A tyrosine on a β-strand, flanked by methionine and isoleucine side chains, is the landmark of this site, offering both an aromatic surface and a hydrogen-bonding hydroxyl. It belongs to the target, an RNase H type-1 domain-containing protein from Lactobacillaceae, and the binder is a nanobody. All structures and binding changes here come from computation, not from laboratory measurement.

Target sequence: MIKIYTDAAVRPIDQQASAGCVIVTDQQQYQLKTALGPMDNHQAEFAAAIWGFEQLQTFQLPPQIVMFYTDSRLVSDAITKNYSHHYAQQLALLNNQLDRFDPVVVQWIPDRDNQGAHHLALQALS

Starting nanobody: QVQLQESGGGLVQPGGSLRLSCAASGSDYEIAAMGWYRQAPGKQREQVATITYYGRAKYADSVKGRFTISRDNAKNTVYLQMNSLKPEDTAVYYCNAVYLINIWDVDDSWGQGTQVTVSS

A model of the two together, with the target as the first chain:
């Protein structure tokens, strides 16, 4: 089983966004971060998820169950219901990434349980 | 401990149709996804189709347009409608159910498999 955690951070003054990602496998833990460019908080949460799964794909791990943890209710609900009124394009891009894995199970978690990904996102925000 | 009971396999001519069923039982766990996988002799098991609780389906490229997966959540049952069957669809078909033990832990169960043979 693989666990993947994603989070985003957005700087209020210029809307600069960043992503953090923690990937946990049976063998080791990966801690990743990147800049995303300017976007709102909700766009940033989708972008962090898309980017996180792009990184996971590059590891070429054996097929297995993937647990996806996010503190964004918007992202988790969009995946679970296969619908987003305002972020349908972002959901479509995210689903393209999720479809490379078999299966992905999304779980919402509170911020306090996503501190690793959150701290990585803050580190990438400058 | 989710248990899976498969049915609907058999022998069919090329171009024919079959419908597979798989019922999950034995637990109140939330079943997040169900699906069908297949394994032909001498080959690795491959994903055929999966479906989420809310009905989002995913298909292998080799079966798109010919196979349809559906789910009855009230019965915890998944179906695979297989149309326009080809000899290369010959395999043992396995049902899989992915279920949540809790928010931090997930497991899956596999059926015993049902043989599908496409031959003239």
């Amino acid at each position: 089983m693989i666990k993947i955690y994603t989070d985003a951070a957005v700087r209020p003054i210029d809307q600069q966004a960043s992503a953090g990602c923690v990937i946990v496998t049976d063998q080791q833990q990966y801690q990743l971060k990147t800049a995303l460019g300017p976007m709102d908080n909700h766009q940033a949460e989708f972008a962090a998820a898309i980017w996180g799964f792009e990184q996971l794909q590059t590891f070429q791990l054996p097929p297995q169950i993937v647990m996806f943890y996010t503190d964004s209710r918007l992202v988790s609900d969009a995946i679970t219901k296969n619908y987003s009124h305002h972020y349908a394009q972002q959901l479509a891009l995210l689903n393209n990434q999720l479809d490379r894995f078999d299966p992905v199970v999304v779980q919402w978690i509170p911020d306090r349980d996503n501190q690793g990904a959150h701290h990585l996102a803050l580190q990438a925000l400058s | 401990q989710v248990q899976l009971q498969e049915s609907g396999g058999g022998l069919v001519q090329p171009g024919g149709s079959l419908r597979l069923s798989c019922a999950a039982s034995g637990s109140d766990y939330e079943i997040a996804a169900m699906g069908w996988y297949r394994q032909a002799p001498g080959k690795q098991r491959e994903q055929v189709a999966t479906i989420t609780y809310y009905g989002r389906a995913k298909y292998a490229d080799s079966v798109k347009g010919r196979f349809t997966i559906s789910r009855d959540n009230a019965k915890n049952t998944v179906y695979l409608q297989m149309n326009s069957l080809k000899p290369e669809d010959t395999a043992v078909y396995y049902c899989n159910a992915v279920y949540l033990i809790n928010i931090w832990d997930v497991d899956d169960s596999w059926g015993q498999g049902t043989q599908v043979t496409v031959s003239s």

Numbering is sequential along each chain, not an antibody scheme, and residues are the binder's unless marked as the target's. Initially, CDR3 lies against target I65, M67 and Y69, while CDR2 reaches target T80, D99 and D102. This design is the current lead until a step improves on it.

## Step 1: positions 32 and 54

A32→T + Y54→H is predicted to be neutral. In CDR2, H54 keeps the tyrosine's packing on target T80 and K81 and adds a hydrogen bond to the backbone of T80. In CDR1, T32 only grazes target V105, where alanine packs. Gain and loss may cancel, and neither change is kept.

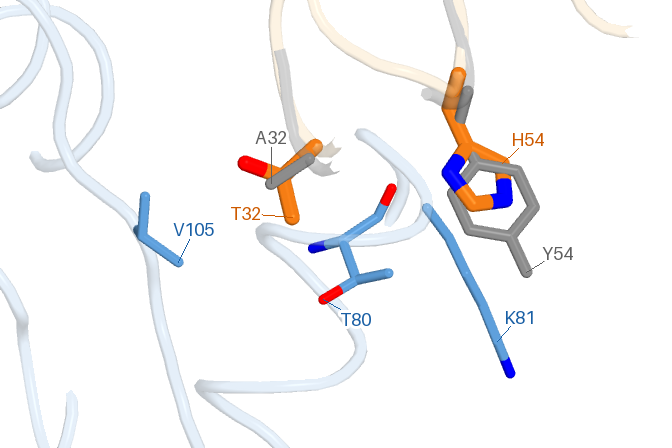
Y54→H and A32→T near target T80, K81 and V105, with old side chains gray, new ones orange and target residues blue. The close-ups each come from a single predicted structure, whose polar contacts are dashed; some don't hold up in repeat predictions, and the text doesn't count them.

## Step 2: CDR2 and position 103

With T50→V + Y54→W + R56→E + I103→Y, predicted affinity is lower. E56 replaces a salt bridge to target D99 with a like charge, a plausible cost. Y103 lacks the backbone hydrogen bond from I103 to target Y69. The binder shifts, and although V50 and W54 find new packing, the set is dropped.

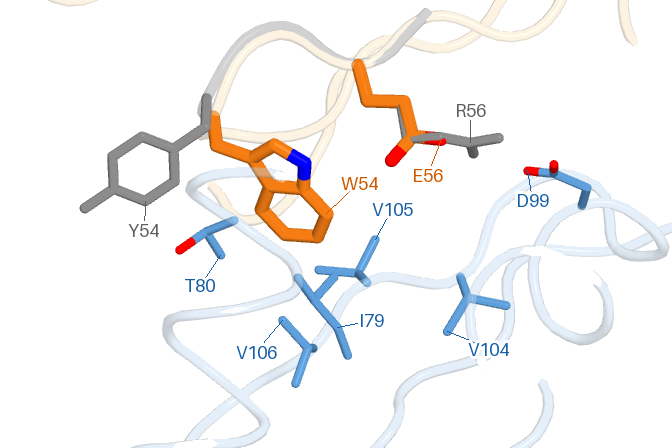
Y54→W and R56→E near target T80, D99 and V106, with the old binder laid onto the new pose.

## Step 3: positions 58 and 100

K58→R + L100→I leaves predicted binding about the same. R58 forms salt bridges with both target D99 and D102, where lysine bridges only D102, but loses a hydrogen bond to the backbone of target F101. I100 packs on target V105 instead of Q107. Either basic residue seems to suit this acidic patch, and the current lead stands.

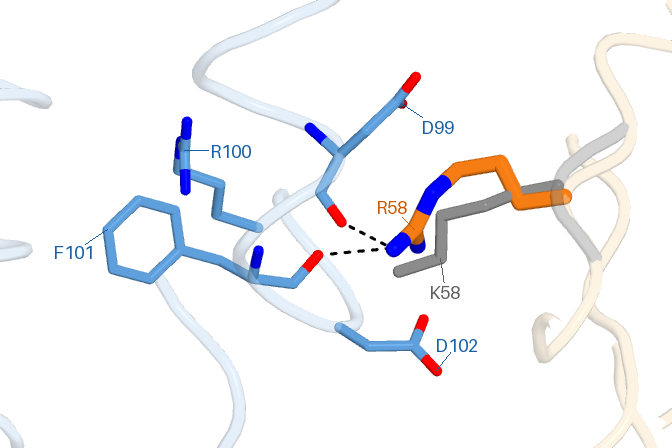
K58→R beside target D99, F101 and D102.

## Step 4: positions 100 and 103

L100→I + I103→V is predicted to boost binding. I100 again moves from target Q107 to V105, but now V103 takes up the packing on Q107 while keeping its backbone hydrogen bond to target Y69. Covering both strand residues may explain the gain, and this becomes the current lead.

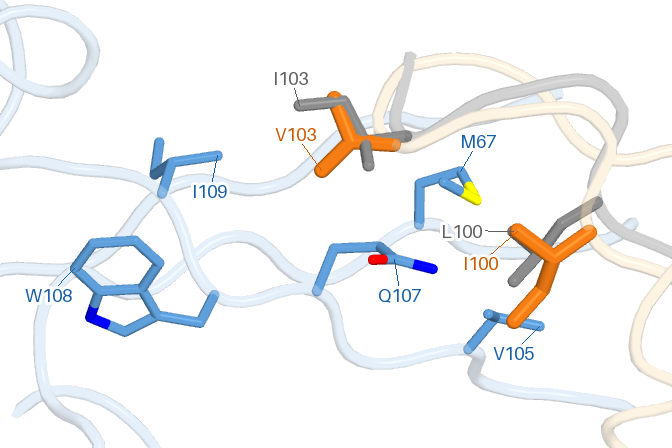
I103→V and L100→I near target M67, V105 and Q107.

## Step 5: both CDR2 and CDR3

Y54→H + R56→F + V103→P + D107→L is predicted to destabilize the complex severely and is discarded. No reliable pose emerges, so only chemistry can suggest why. Phenylalanine cannot replace the salt bridge from R56 to target D99, and proline restricts the backbone where V103 hydrogen-bonds to target Y69.

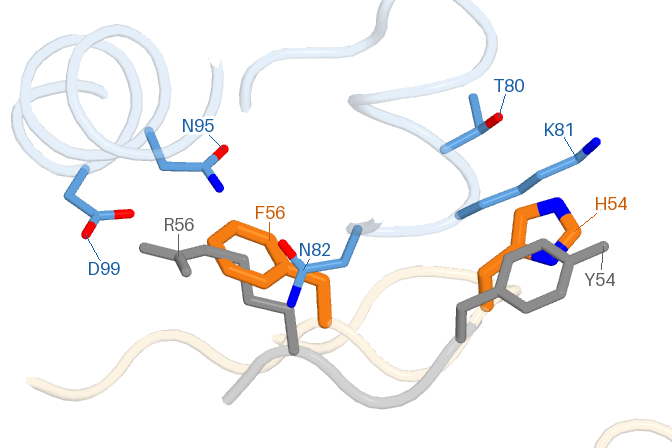
R56→F and Y54→H, shown with target T80, N95 and D99.

## Step 6: positions 104 and 106

W104→R + V106→F is predicted to diminish binding. Tryptophan packs on target Y69, I109 and D113, whereas arginine holds D113 but leaves the two more hydrophobic partners. F106 trades target I65 and V105 for M1 and K3, and the pose moves. Lost nonpolar packing is a likely cost, and the pair is dropped.

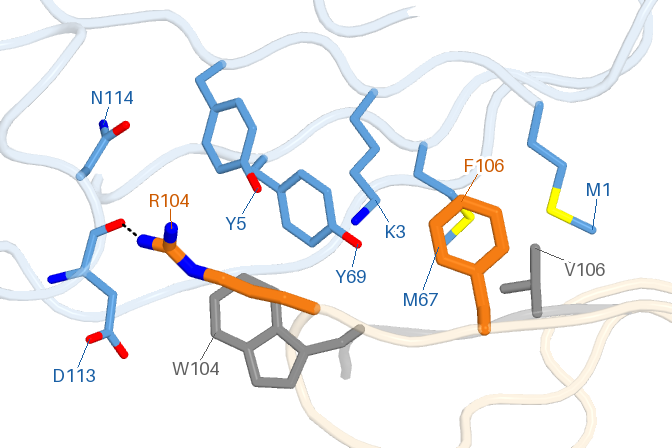
W104→R and V106→F near target M1, K3, M67, Y69 and D113.

## Step 7: positions 100 and 104

Predicted affinity is much lower for I100→S + W104→Y, which is not kept. Y104 hydrogen-bonds to target D113 but loses the packing on Y69 and the backbone hydrogen bonds to target K3 and Y69. Small, polar S100 gives up target V105. One new polar contact apparently cannot repay these losses.

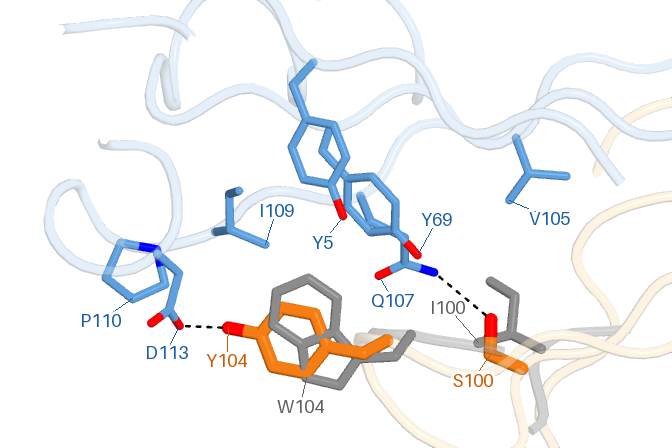
W104→Y and I100→S near target Y69, V105, I109 and D113.

## Step 8: positions 53 and 108

Y53→N + D108→E is predicted to be beneficial and gives the next current lead. The contacts do not explain why. Neither residue at 53 touches the target steadily, E108 packs on target I65 as aspartate does, and a few CDR2 contacts even disappear.

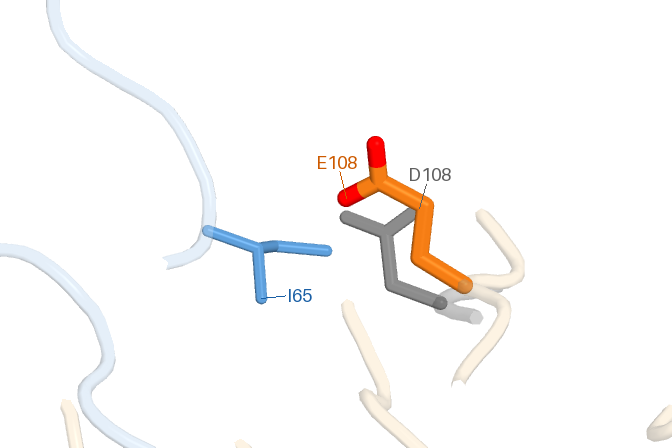
D108→E beside target I65.

## Step 9: positions 33 and 54

A33→K + Y54→W is predicted to be deleterious. K33 packs on target P103 like alanine, and W54 adds target K81 and a hydrogen bond to the backbone of target T80, while V98 loses target I65. The larger side chains may fit awkwardly, but the contacts give no clear cause. The current lead stays.

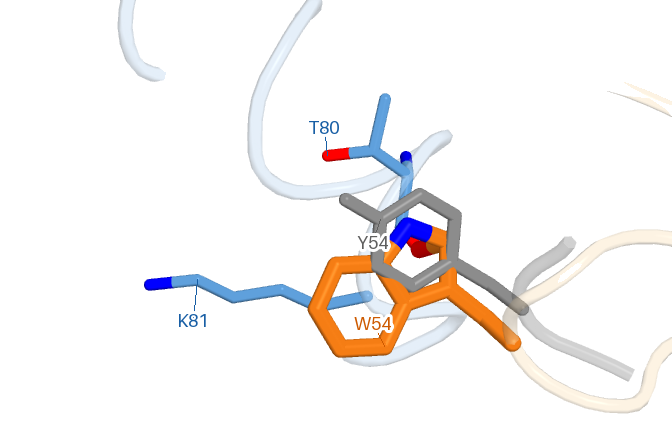
Y54→W beside target T80 and K81.

## Step 10: positions 54, 56, 102 and 103

For Y54→L + R56→A + N102→Y + V103→S, predicted affinity falls sharply. L54 still packs on target T80, but A56 loses target N95 and D99, and S103 loses target Y69 and Q107. Y102 makes no lasting contact. Weakening both loops at once probably accounts for the shifted pose, and nothing carries forward.

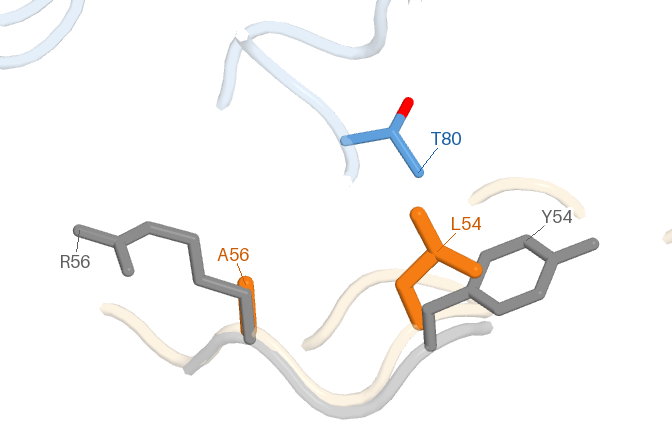
Y54→L and R56→A near target T80, with the old binder laid onto the new pose.

## Step 11: all three loops

A33→V + K58→Q + I100→L + V103→E is predicted to diminish binding greatly and is set aside. Uncharged Q58 leaves target D99 for F101 and D102, while E103 gives up target Y69 and puts a negative charge near target D113. V33 keeps target P103, and L100 loses V105. Poorer charge matching is a reasonable suspect.

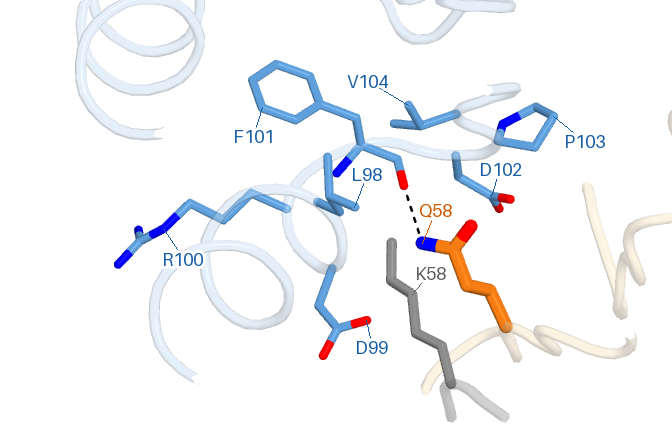
K58→Q beside target D99, F101 and D102.

## Step 12: positions 54 and 98

Y54→N + V98→I has little predicted effect, so the current lead remains. N54 exchanges packing on target T80 for N82 and a hydrogen bond to the backbone of target I79. I98 covers target I65 and P103 just as valine does. Position 54 can evidently do without a ring.

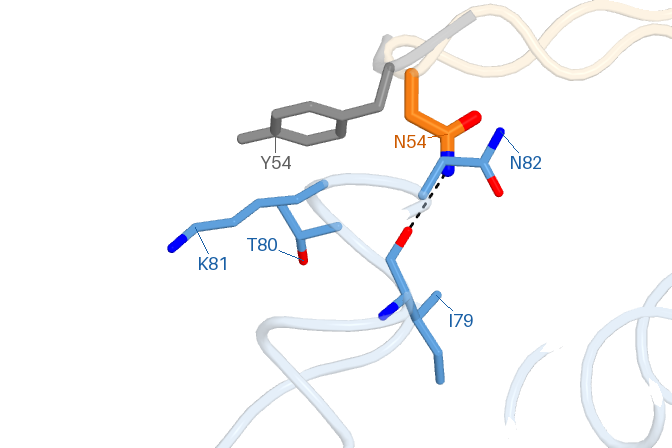
Y54→N near target I79, T80 and N82.

## Step 13: along CDR3

V98→P + I100→Q + D105→F + E108→D is predicted to be strongly deleterious and is dropped. P98 loses target P103, D108 loses target I65, and F105 hardly reaches the target. Q100 finds target M67 and Q107, but the binder shifts and the W104 backbone lets go of target Y69. Proline may distort the loop, though no change is isolated.

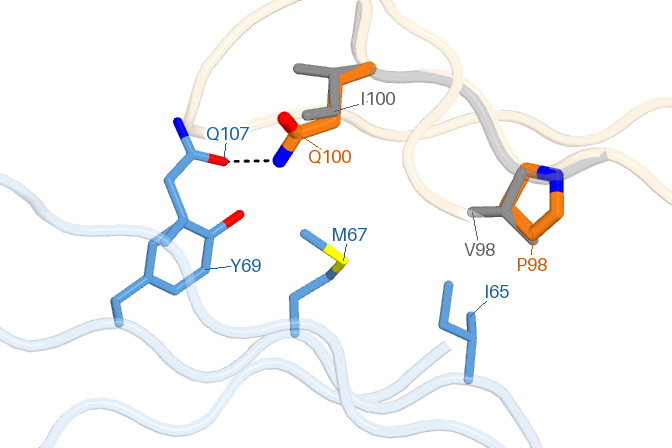
I100→Q and V98→P near target I65, M67 and Q107, with the old binder laid onto the new pose.

## Step 14: positions 58 and 102

K58→N + N102→V is predicted to destabilize the complex markedly, and neither is kept. Short, neutral N58 packs on target D102 but loses lysine's packing and hydrogen bond at target D99, and the pose shifts. Since position 102 has little contact before or after, losing the lysine is the likelier cause, echoing step 11.

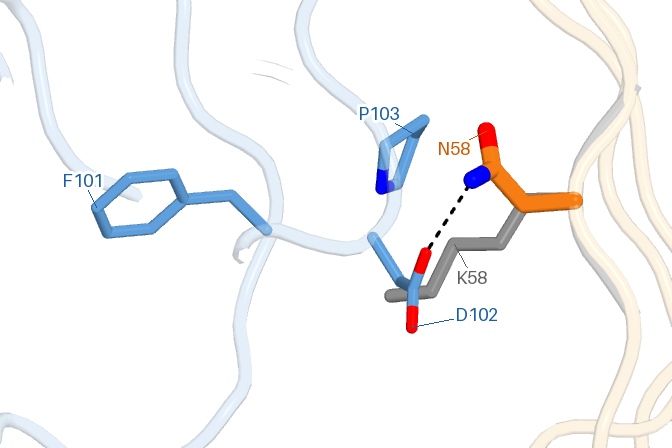
K58→N near target F101, D102 and P103, with the old binder laid onto the new pose.

## Step 15: positions 100, 102, 104 and 107

Predicted affinity is higher with I100→L + N102→T + W104→F + D107→S, the new current lead. Unlike arginine or tyrosine, F104 preserves packing on target Y69, I109 and D113 together, though its backbone bond to Y69 goes. The other three changed residues make little or no contact. Meanwhile Y54 gains hydrogen bonds to the backbone of target V104 and V106, but these also appear in steps 6 and 14, so they alone cannot explain the gain.

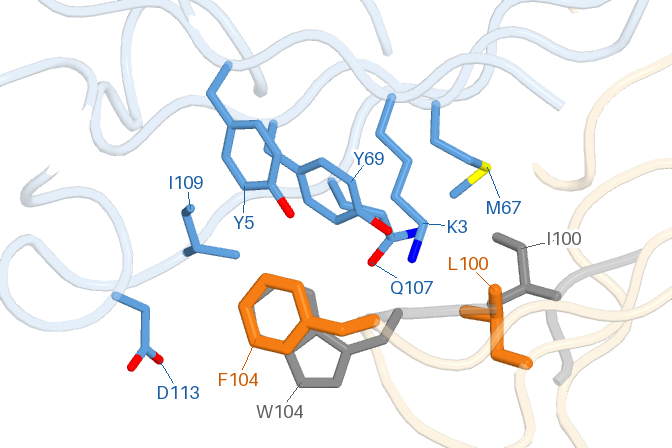
W104→F and I100→L near target M67, Y69, Q107, I109 and D113.

## Step 16: positions 98 and 100

V98→A + L100→K is predicted to be neutral and is not adopted. A98 largely withdraws from target I65, while K100 hydrogen-bonds to target Q107, which leucine only brushes. The new bond may offset the lost packing.

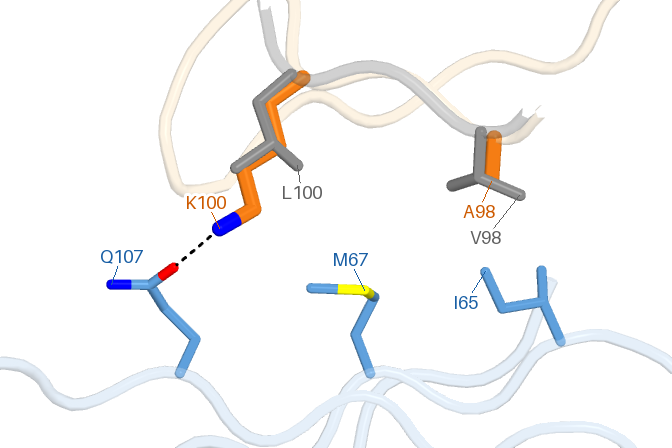
L100→K and V98→A near target I65, M67 and Q107.

## What the target wants

The best design comes from step 15, with predicted affinity far above the start and a confidently modelled interface. It carries Y53→N + N102→T + I103→V + W104→F + D107→S + D108→E, with position 100 back at leucine.

Final nanobody: QVQLQESGGGLVQPGGSLRLSCAASGSDYEIAAMGWYRQAPGKQREQVATITNYGRAKYADSVKGRFTISRDNAKNTVYLQMNSLKPEDTAVYYCNAVYLITVFDVSESWGQGTQVTVSS

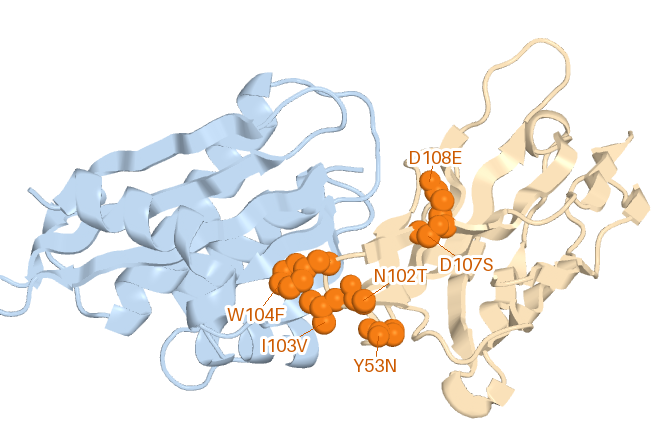
The whole final complex, with the target pale blue, the binder pale orange and side chains that differ from the start as orange spheres.

Because changes come in groups, these preferences are inferences. In CDR3, the predictions favor phenylalanine or tryptophan at 104, against target Y69, I109 and D113, and a compact hydrophobic residue such as valine at 103, whose backbone bonds to target Y69. V106 covers target M1 and M67, while V98 and E108 meet target I65. Position 100 is more flexible, accepting leucine, isoleucine or lysine.

In CDR2, the predictions favor positive charge facing target D99 and D102: arginine at 56, and lysine or arginine at 58. Tyrosine at 54 packs by target T80 and bonds to strand backbone, with histidine or asparagine tolerated in some settings. They disfavor sets that remove either basic residue, put acids near target D99 or D113, bring proline into CDR3, or give up the aromatic packing on target Y69.